# Mutating a nanobody against an acyl carrier protein

The target was an acyl carrier protein from Actinomycetes.

Target sequence: MNGQRKGNPVSAEITLNTSELRELVADTLDVESSALTDDALFIEELGVDSVVALELAVTLEQRYGIRIPEEELVELRTFPDIRDLLSRKLGG

Starting nanobody, numbered sequentially along its chain: QLQLVESGGGLVQAGGSLRLSCTASGSTGAMGWFRQGPGKEREFVAVIFWGRGRTYYVDSVKGRFTISRDNAKNTLYLQMNSLKSEDTAVYYCAAASPSPTIQFYWGKGTRVTVSS

Every structure described here, and every gain, loss or lack of change, was computed rather than measured.

## 1. I102→V

The nanobody mutation I102→V left predicted binding about the same as in the starting design, which served as the reference. Isoleucine had rested against target S50, V51 and L54, whereas the shorter valine only grazed S50 and L54. That packing apparently mattered little here, and the mutation was not kept.

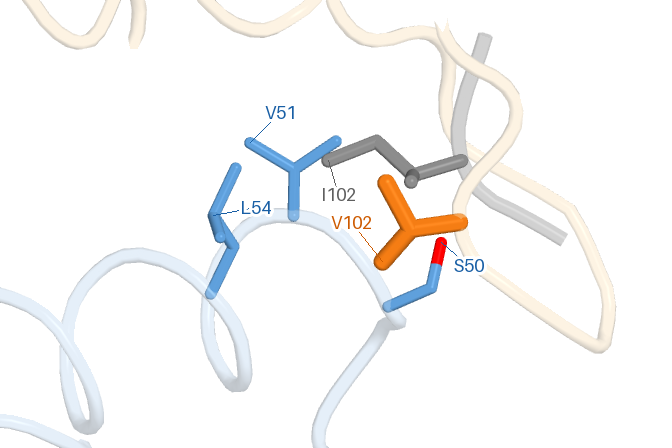
I102→V, with the old side chain in gray, the new one in orange, and target S50, V51 and L54 in blue. These views use one predicted model apiece and draw its polar contacts as dashes; some don't hold up in repeat predictions, and the text doesn't count them.

## 2. R52→S

R52→S was expected neither to help nor to hurt. The arginine's salt bridges to target D27 and D30 gave way to a hydrogen bond from serine to target E55, while binder Y56 stopped packing against E55. Exposed salt bridges often contribute little because water competes for the charges, which may explain the tolerance. The reference kept R52.

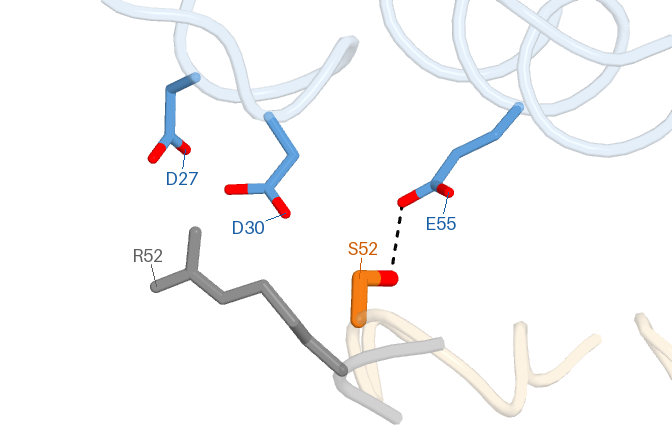
R52→S beside target D27, D30 and E55.

## 3. T101→L

With T101→L, predicted binding was essentially unchanged. Threonine had only brushed target S50, and leucine found no lasting partner. A larger hydrophobic group generally offers little unless it has a surface to cover. Threonine stayed.

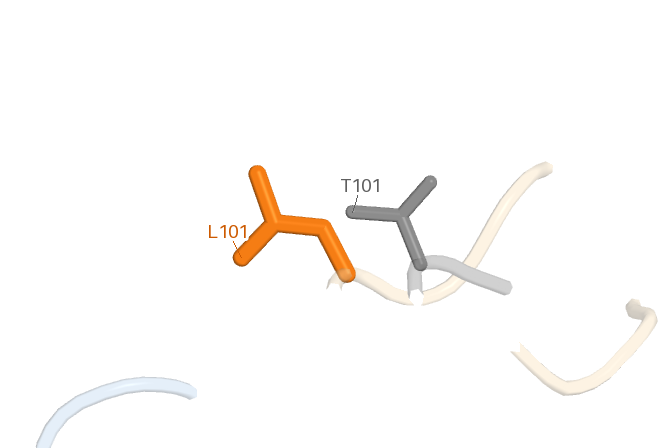
T101→L, with no target residue near enough to be drawn.

## 4. Y56→N

Y56→N made predicted binding far weaker. Tyrosine had hydrogen-bonded to target E55 and T59 while lying against E55, V58 and T59, and the mutant could not be placed reliably on the target. Asparagine can also form hydrogen bonds, but it probably lacked the reach and broad ring that suited this helical surface. The reference retained Y56.

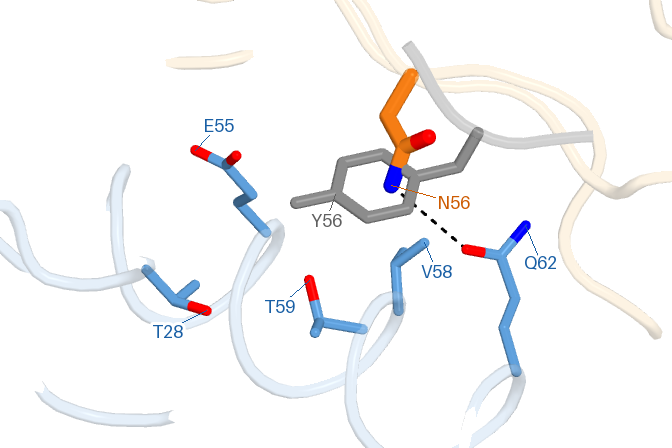
Y56→N with target T28, E55, V58, T59 and Q62.

## 5. R54→N

The R54→N mutant was predicted to bind about as well as the reference. Arginine had formed salt bridges with target D27 and E55 and a hydrogen bond to the backbone of target T28. Asparagine hydrogen-bonded to E55 instead, and binder R52 settled against D27, perhaps offsetting the loss. The mutation was not carried forward.

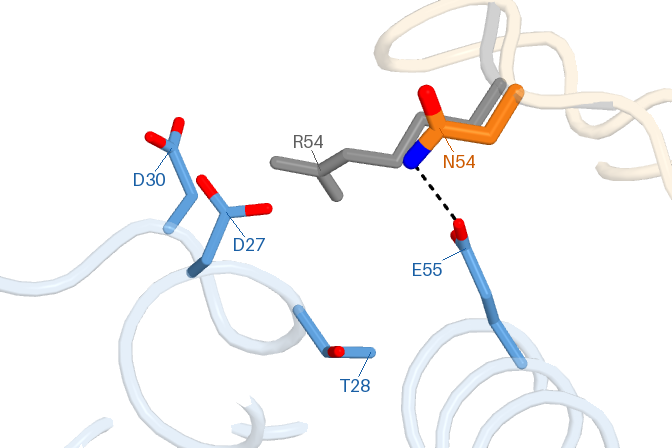
R54→N near target D27, T28, D30 and E55.

## 6. F49→L

F49→L was expected to hurt binding greatly. The phenylalanine ring had covered target V51, L54 and E55, and with leucine the modelled complex became uncertain. Both side chains are hydrophobic, so that property alone seemed insufficient, and size or shape probably mattered too. The mutant was set aside.

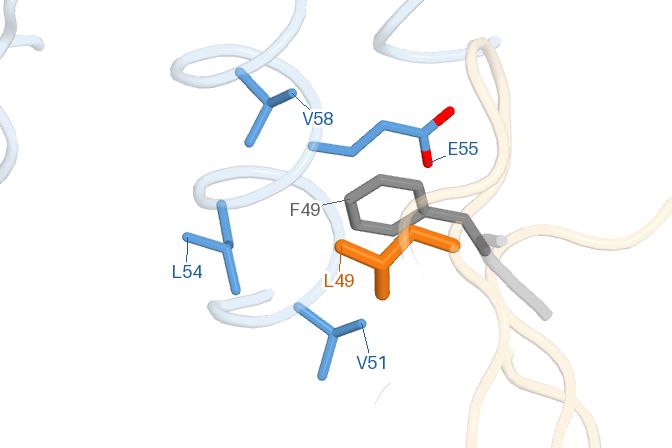
F49→L facing target V51, L54, E55 and V58.

## 7. G29→I

Predicted binding was weaker after G29→I. Glycine had made only glancing contact with target V51, and the mutant had no dependable binding arrangement. A branched side chain might have crowded the site or restricted the binder's loop, but the contacts did not establish a cause. Glycine remained.

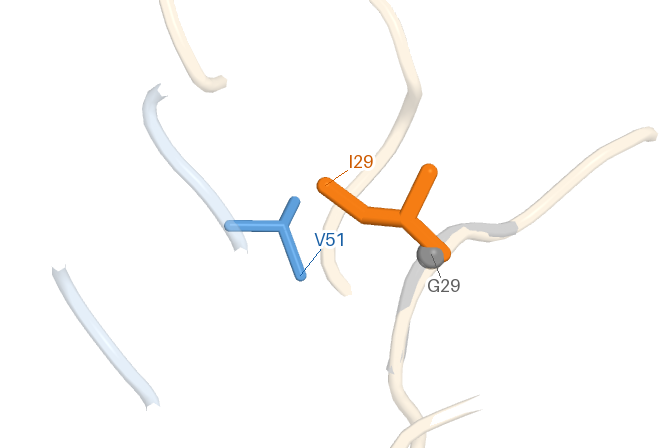
G29→I overlaid on the reference pose, with target V51.

## 8. R54→S

R54→S had no clear effect on predicted binding and was not kept. Like asparagine, serine replaced the arginine's contacts with a hydrogen bond to target E55. Binder R52 exchanged its salt bridge to target D30 for one to E55, and binder Y56 lost its packing against E55. This polar network seemed able to rearrange at little cost.

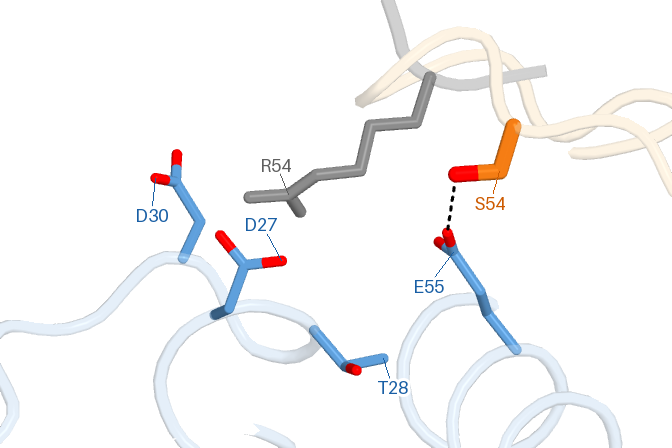
R54→S alongside target D27, T28, D30 and E55.

## 9. R52→Y

The R52→Y mutation weakened predicted binding and was dropped. Arginine had paired with target D27 and D30, but no trustworthy pose emerged with tyrosine. Since serine had been tolerated, loss of charge alone was an unlikely explanation. The bulky, rigid ring may have fitted poorly beside this acidic patch.

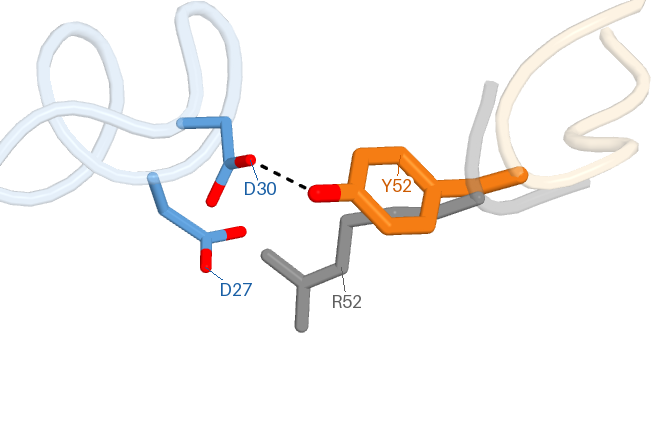
R52→Y next to target D27 and D30.

## 10. W50→F and S97→I

Together, W50→F and S97→I made predicted binding far stronger, and this mutant became the reference. Binder position 50 had no steady contact with the target before or after. Binder S97 had skimmed target S50 and V51, whereas I97 made a backbone hydrogen bond to S50.

Nearby, binder S99 gained hydrogen bonds to target S50, including one between the backbones, and binder I102 met target E70. Target E55 lost its salt bridge with binder R54 and its packing with binder Y56. The loop containing I97 may have become better seated, but the gain could not be assigned to either mutation alone.

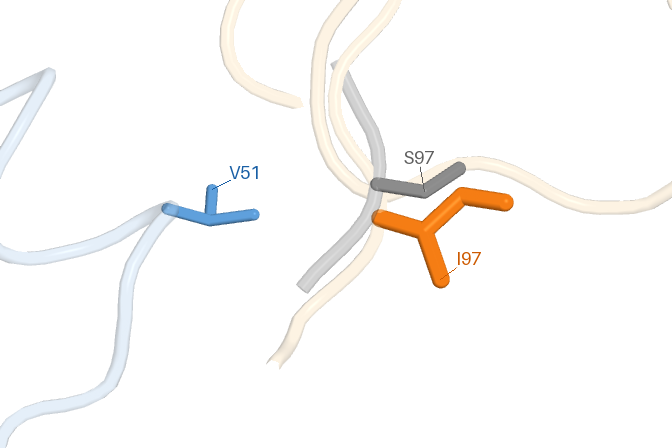
S97→I with target V51.

## 11. F49→H

Far weaker binding was predicted for F49→H. In the new reference, phenylalanine lay against target V51, L54, E55 and V58, while the histidine mutant could not be positioned with confidence. Histidine preserved a ring, but a smaller, more polar one that probably suited this largely hydrophobic patch poorly. The reference stood.

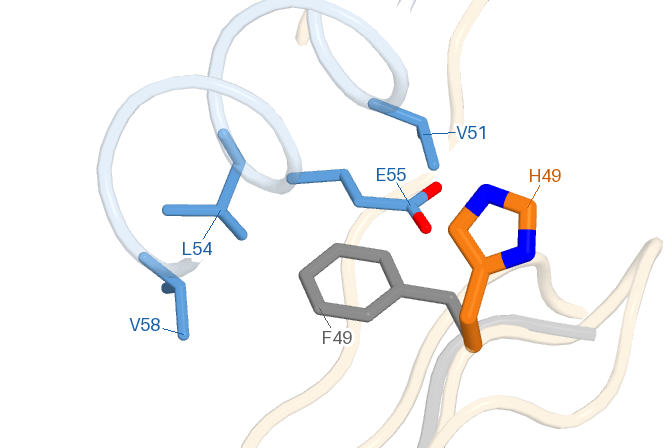
F49→H superimposed on the reference pose, with target V51, L54, E55 and V58.

## 12. G51→R

G51→R was expected to help, and it was carried forward. Where glycine had made no sustained contact, arginine formed a salt bridge with target E55, hydrogen-bonded to the backbone of target T28 and leaned against target V52. Binder R52 also gained packing against T28. Arginine's long aliphatic stem and positive tip plausibly suited this meeting of hydrophobic and acidic surfaces.

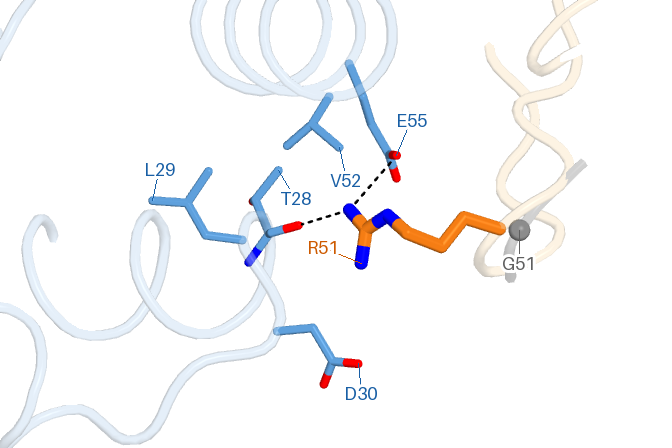
G51→R among target T28, L29, D30, V52 and E55.

## 13. F49→I

F49→I strengthened predicted binding, and the mutant became the reference. Phenylalanine had spanned target V51, L54, E55 and V58, but isoleucine packed only against E55, and the nanobody shifted. Binder F44 now met target V58 and E61, and binder V47 met target L54. Binder R51 lost its contacts with target T28, V52 and E55.

The gain may therefore have come from repositioning the wider interface. Isoleucine branches closer to the backbone than leucine, which might explain their different outcomes, although leucine had been tried in a different sequence background.

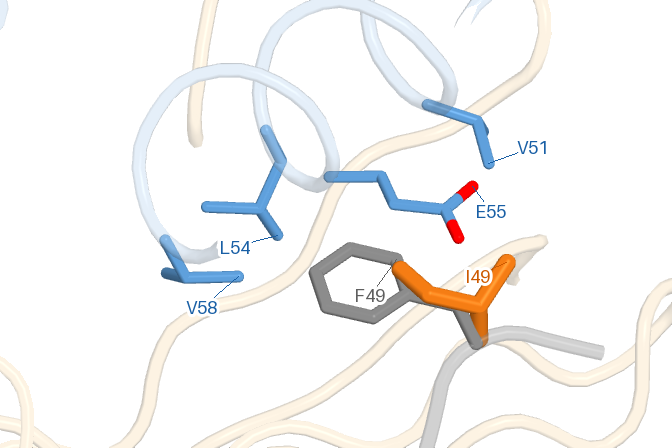
F49→I beside target V51, L54, E55 and V58.

## 14. Y56→H and A96→L

Combining Y56→H with A96→L gave much weaker predicted binding. Histidine touched target V58 and Q62 but lacked tyrosine's hydrogen bonds to target E55 and T59. Leucine kept alanine's contacts with target V51 and L54 but lost target S50.

The pose moved again, undoing the packing that binder F44 and V47 had just gained. Binder I49 reached target L54, and binder R51 returned to target T28 and V52, apparently without making up the loss. Either mutation could have been responsible, and neither was kept.

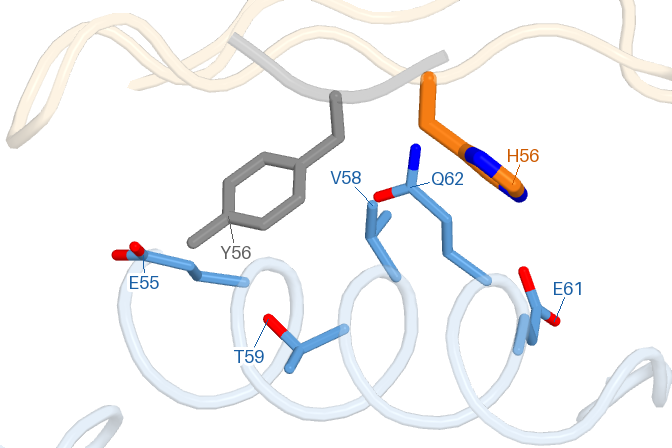
Y56→H with target E55, V58, T59, E61 and Q62.

## 15. V47→Y

V47→Y was predicted to hurt severely. Valine had fitted against target L54 and V58, whereas tyrosine lay against target E55 and V58. Binder F44 lost target E61, and binder R52 lost its packing against E55 and its hydrogen bond to the backbone of target D27. The ring was probably too large for the space, and valine was retained.

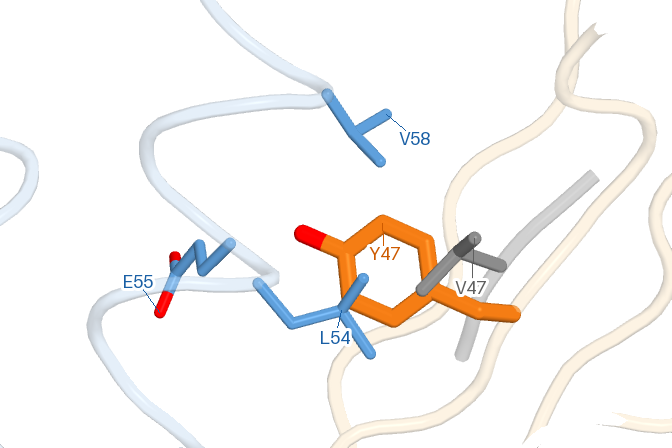
V47→Y facing target L54, E55 and V58.

## 16. R52→H and Y56→N

Predicted binding weakened when R52→H accompanied Y56→N. Histidine hydrogen-bonded to target E55, replacing arginine's salt bridge and packing there and its bond to the backbone of target D27. Asparagine gave up tyrosine's contacts and merely brushed target Q62.

Binder V47 lost target L54 and V58, and binder F44 lost target E61, although binder I102 and F104 gained target S50 and A53, respectively. The earlier Y56→N result made tyrosine's removal a likely contributor, but the histidine's share was unresolved. Both mutations were dropped.

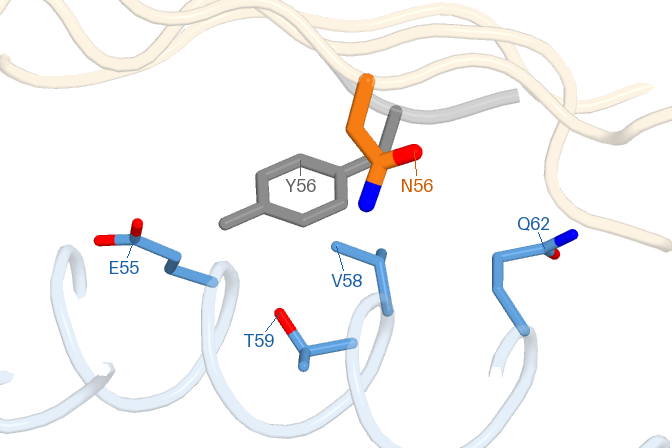
Y56→N near target E55, V58, T59 and Q62.

## 17. I49→R

For I49→R, predicted binding was far weaker. Isoleucine had rested against target E55, and arginine yielded no reliable model of the complex. Although an acidic partner lay nearby, a long, charged side chain may have been hard to accommodate beside the hydrophobic patch. I49 stayed.

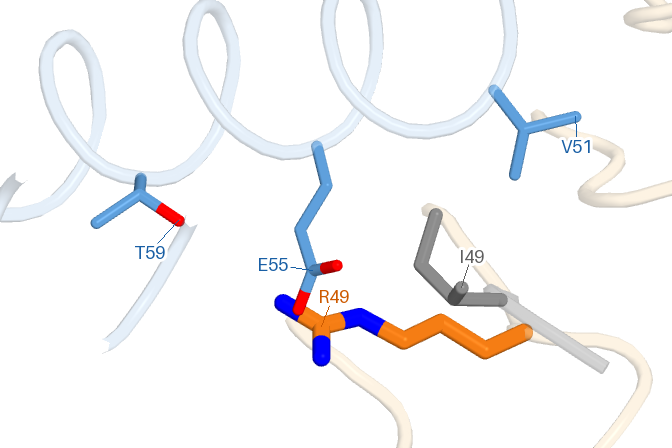
I49→R laid onto the reference pose, with target V51, E55 and T59.

## 18. I97→Y

I97→Y made little difference to predicted binding and was not adopted. In this pose, both isoleucine and tyrosine made only marginal contact with target S50 and V51, suggesting that the side chain had room to vary.

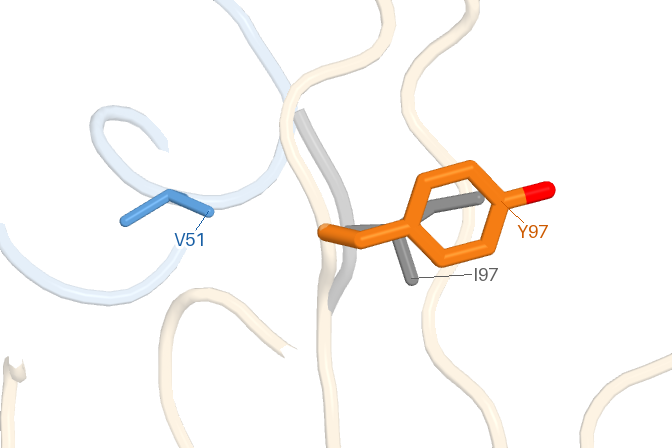
I97→Y beside target V51.

## The best design and what the predictions favored

Mutant 13 ranked best overall. It carried F49→I, W50→F, G51→R and S97→I, had a confidently modelled interface, and was predicted to bind far more strongly than the starting nanobody.

Final sequence: QLQLVESGGGLVQAGGSLRLSCTASGSTGAMGWFRQGPGKEREFVAVIIFRRGRTYYVDSVKGRFTISRDNAKNTLYLQMNSLKSEDTAVYYCAAAIPSPTIQFYWGKGTRVTVSS

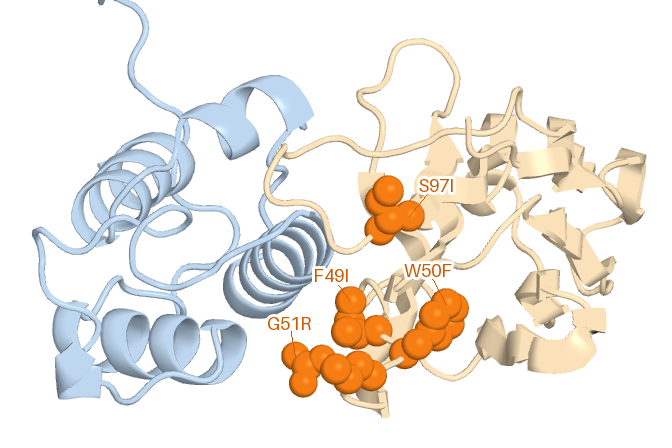
The final complex, with the target in pale blue, the binder in pale orange and the side chains that differ from the start as orange spheres.

The predictions favored a binder that covered the target's helical face around V51, L54 and V58 with well-fitted hydrophobic groups. Binder F34, F44, V47, A96, P98 and F104 supplied that cover. Compact valine was preferred to tyrosine at binder position 47, and isoleucine did best at 49, followed by phenylalanine. At binder position 56, tyrosine combined packing with hydrogen bonds to target E55 and T59, and every mutant lacking it had weaker predicted binding.

Around this core, binder S99, T101 and Q103 made backbone hydrogen bonds to target S50, and binder I102 lay against target I43, D49, A53 and V74. Binder F104 and W106 engaged target E70, binder Y57 bonded to target Q62, and binder E43 paired with target R67, though these contacts were not tested individually. Near the target's acidic D27 and E55, binder positions 52 and 54 suited arginine, with small polar residues doing about as well in the starting background.

The predictions argued against leucine, histidine or arginine at binder position 49, tyrosine at 47 or 52, isoleucine in place of G29, and shortening Y56. Overall, they favored close hydrophobic fit at the center of the interface and adaptable polar side chains along the target's acidic edge.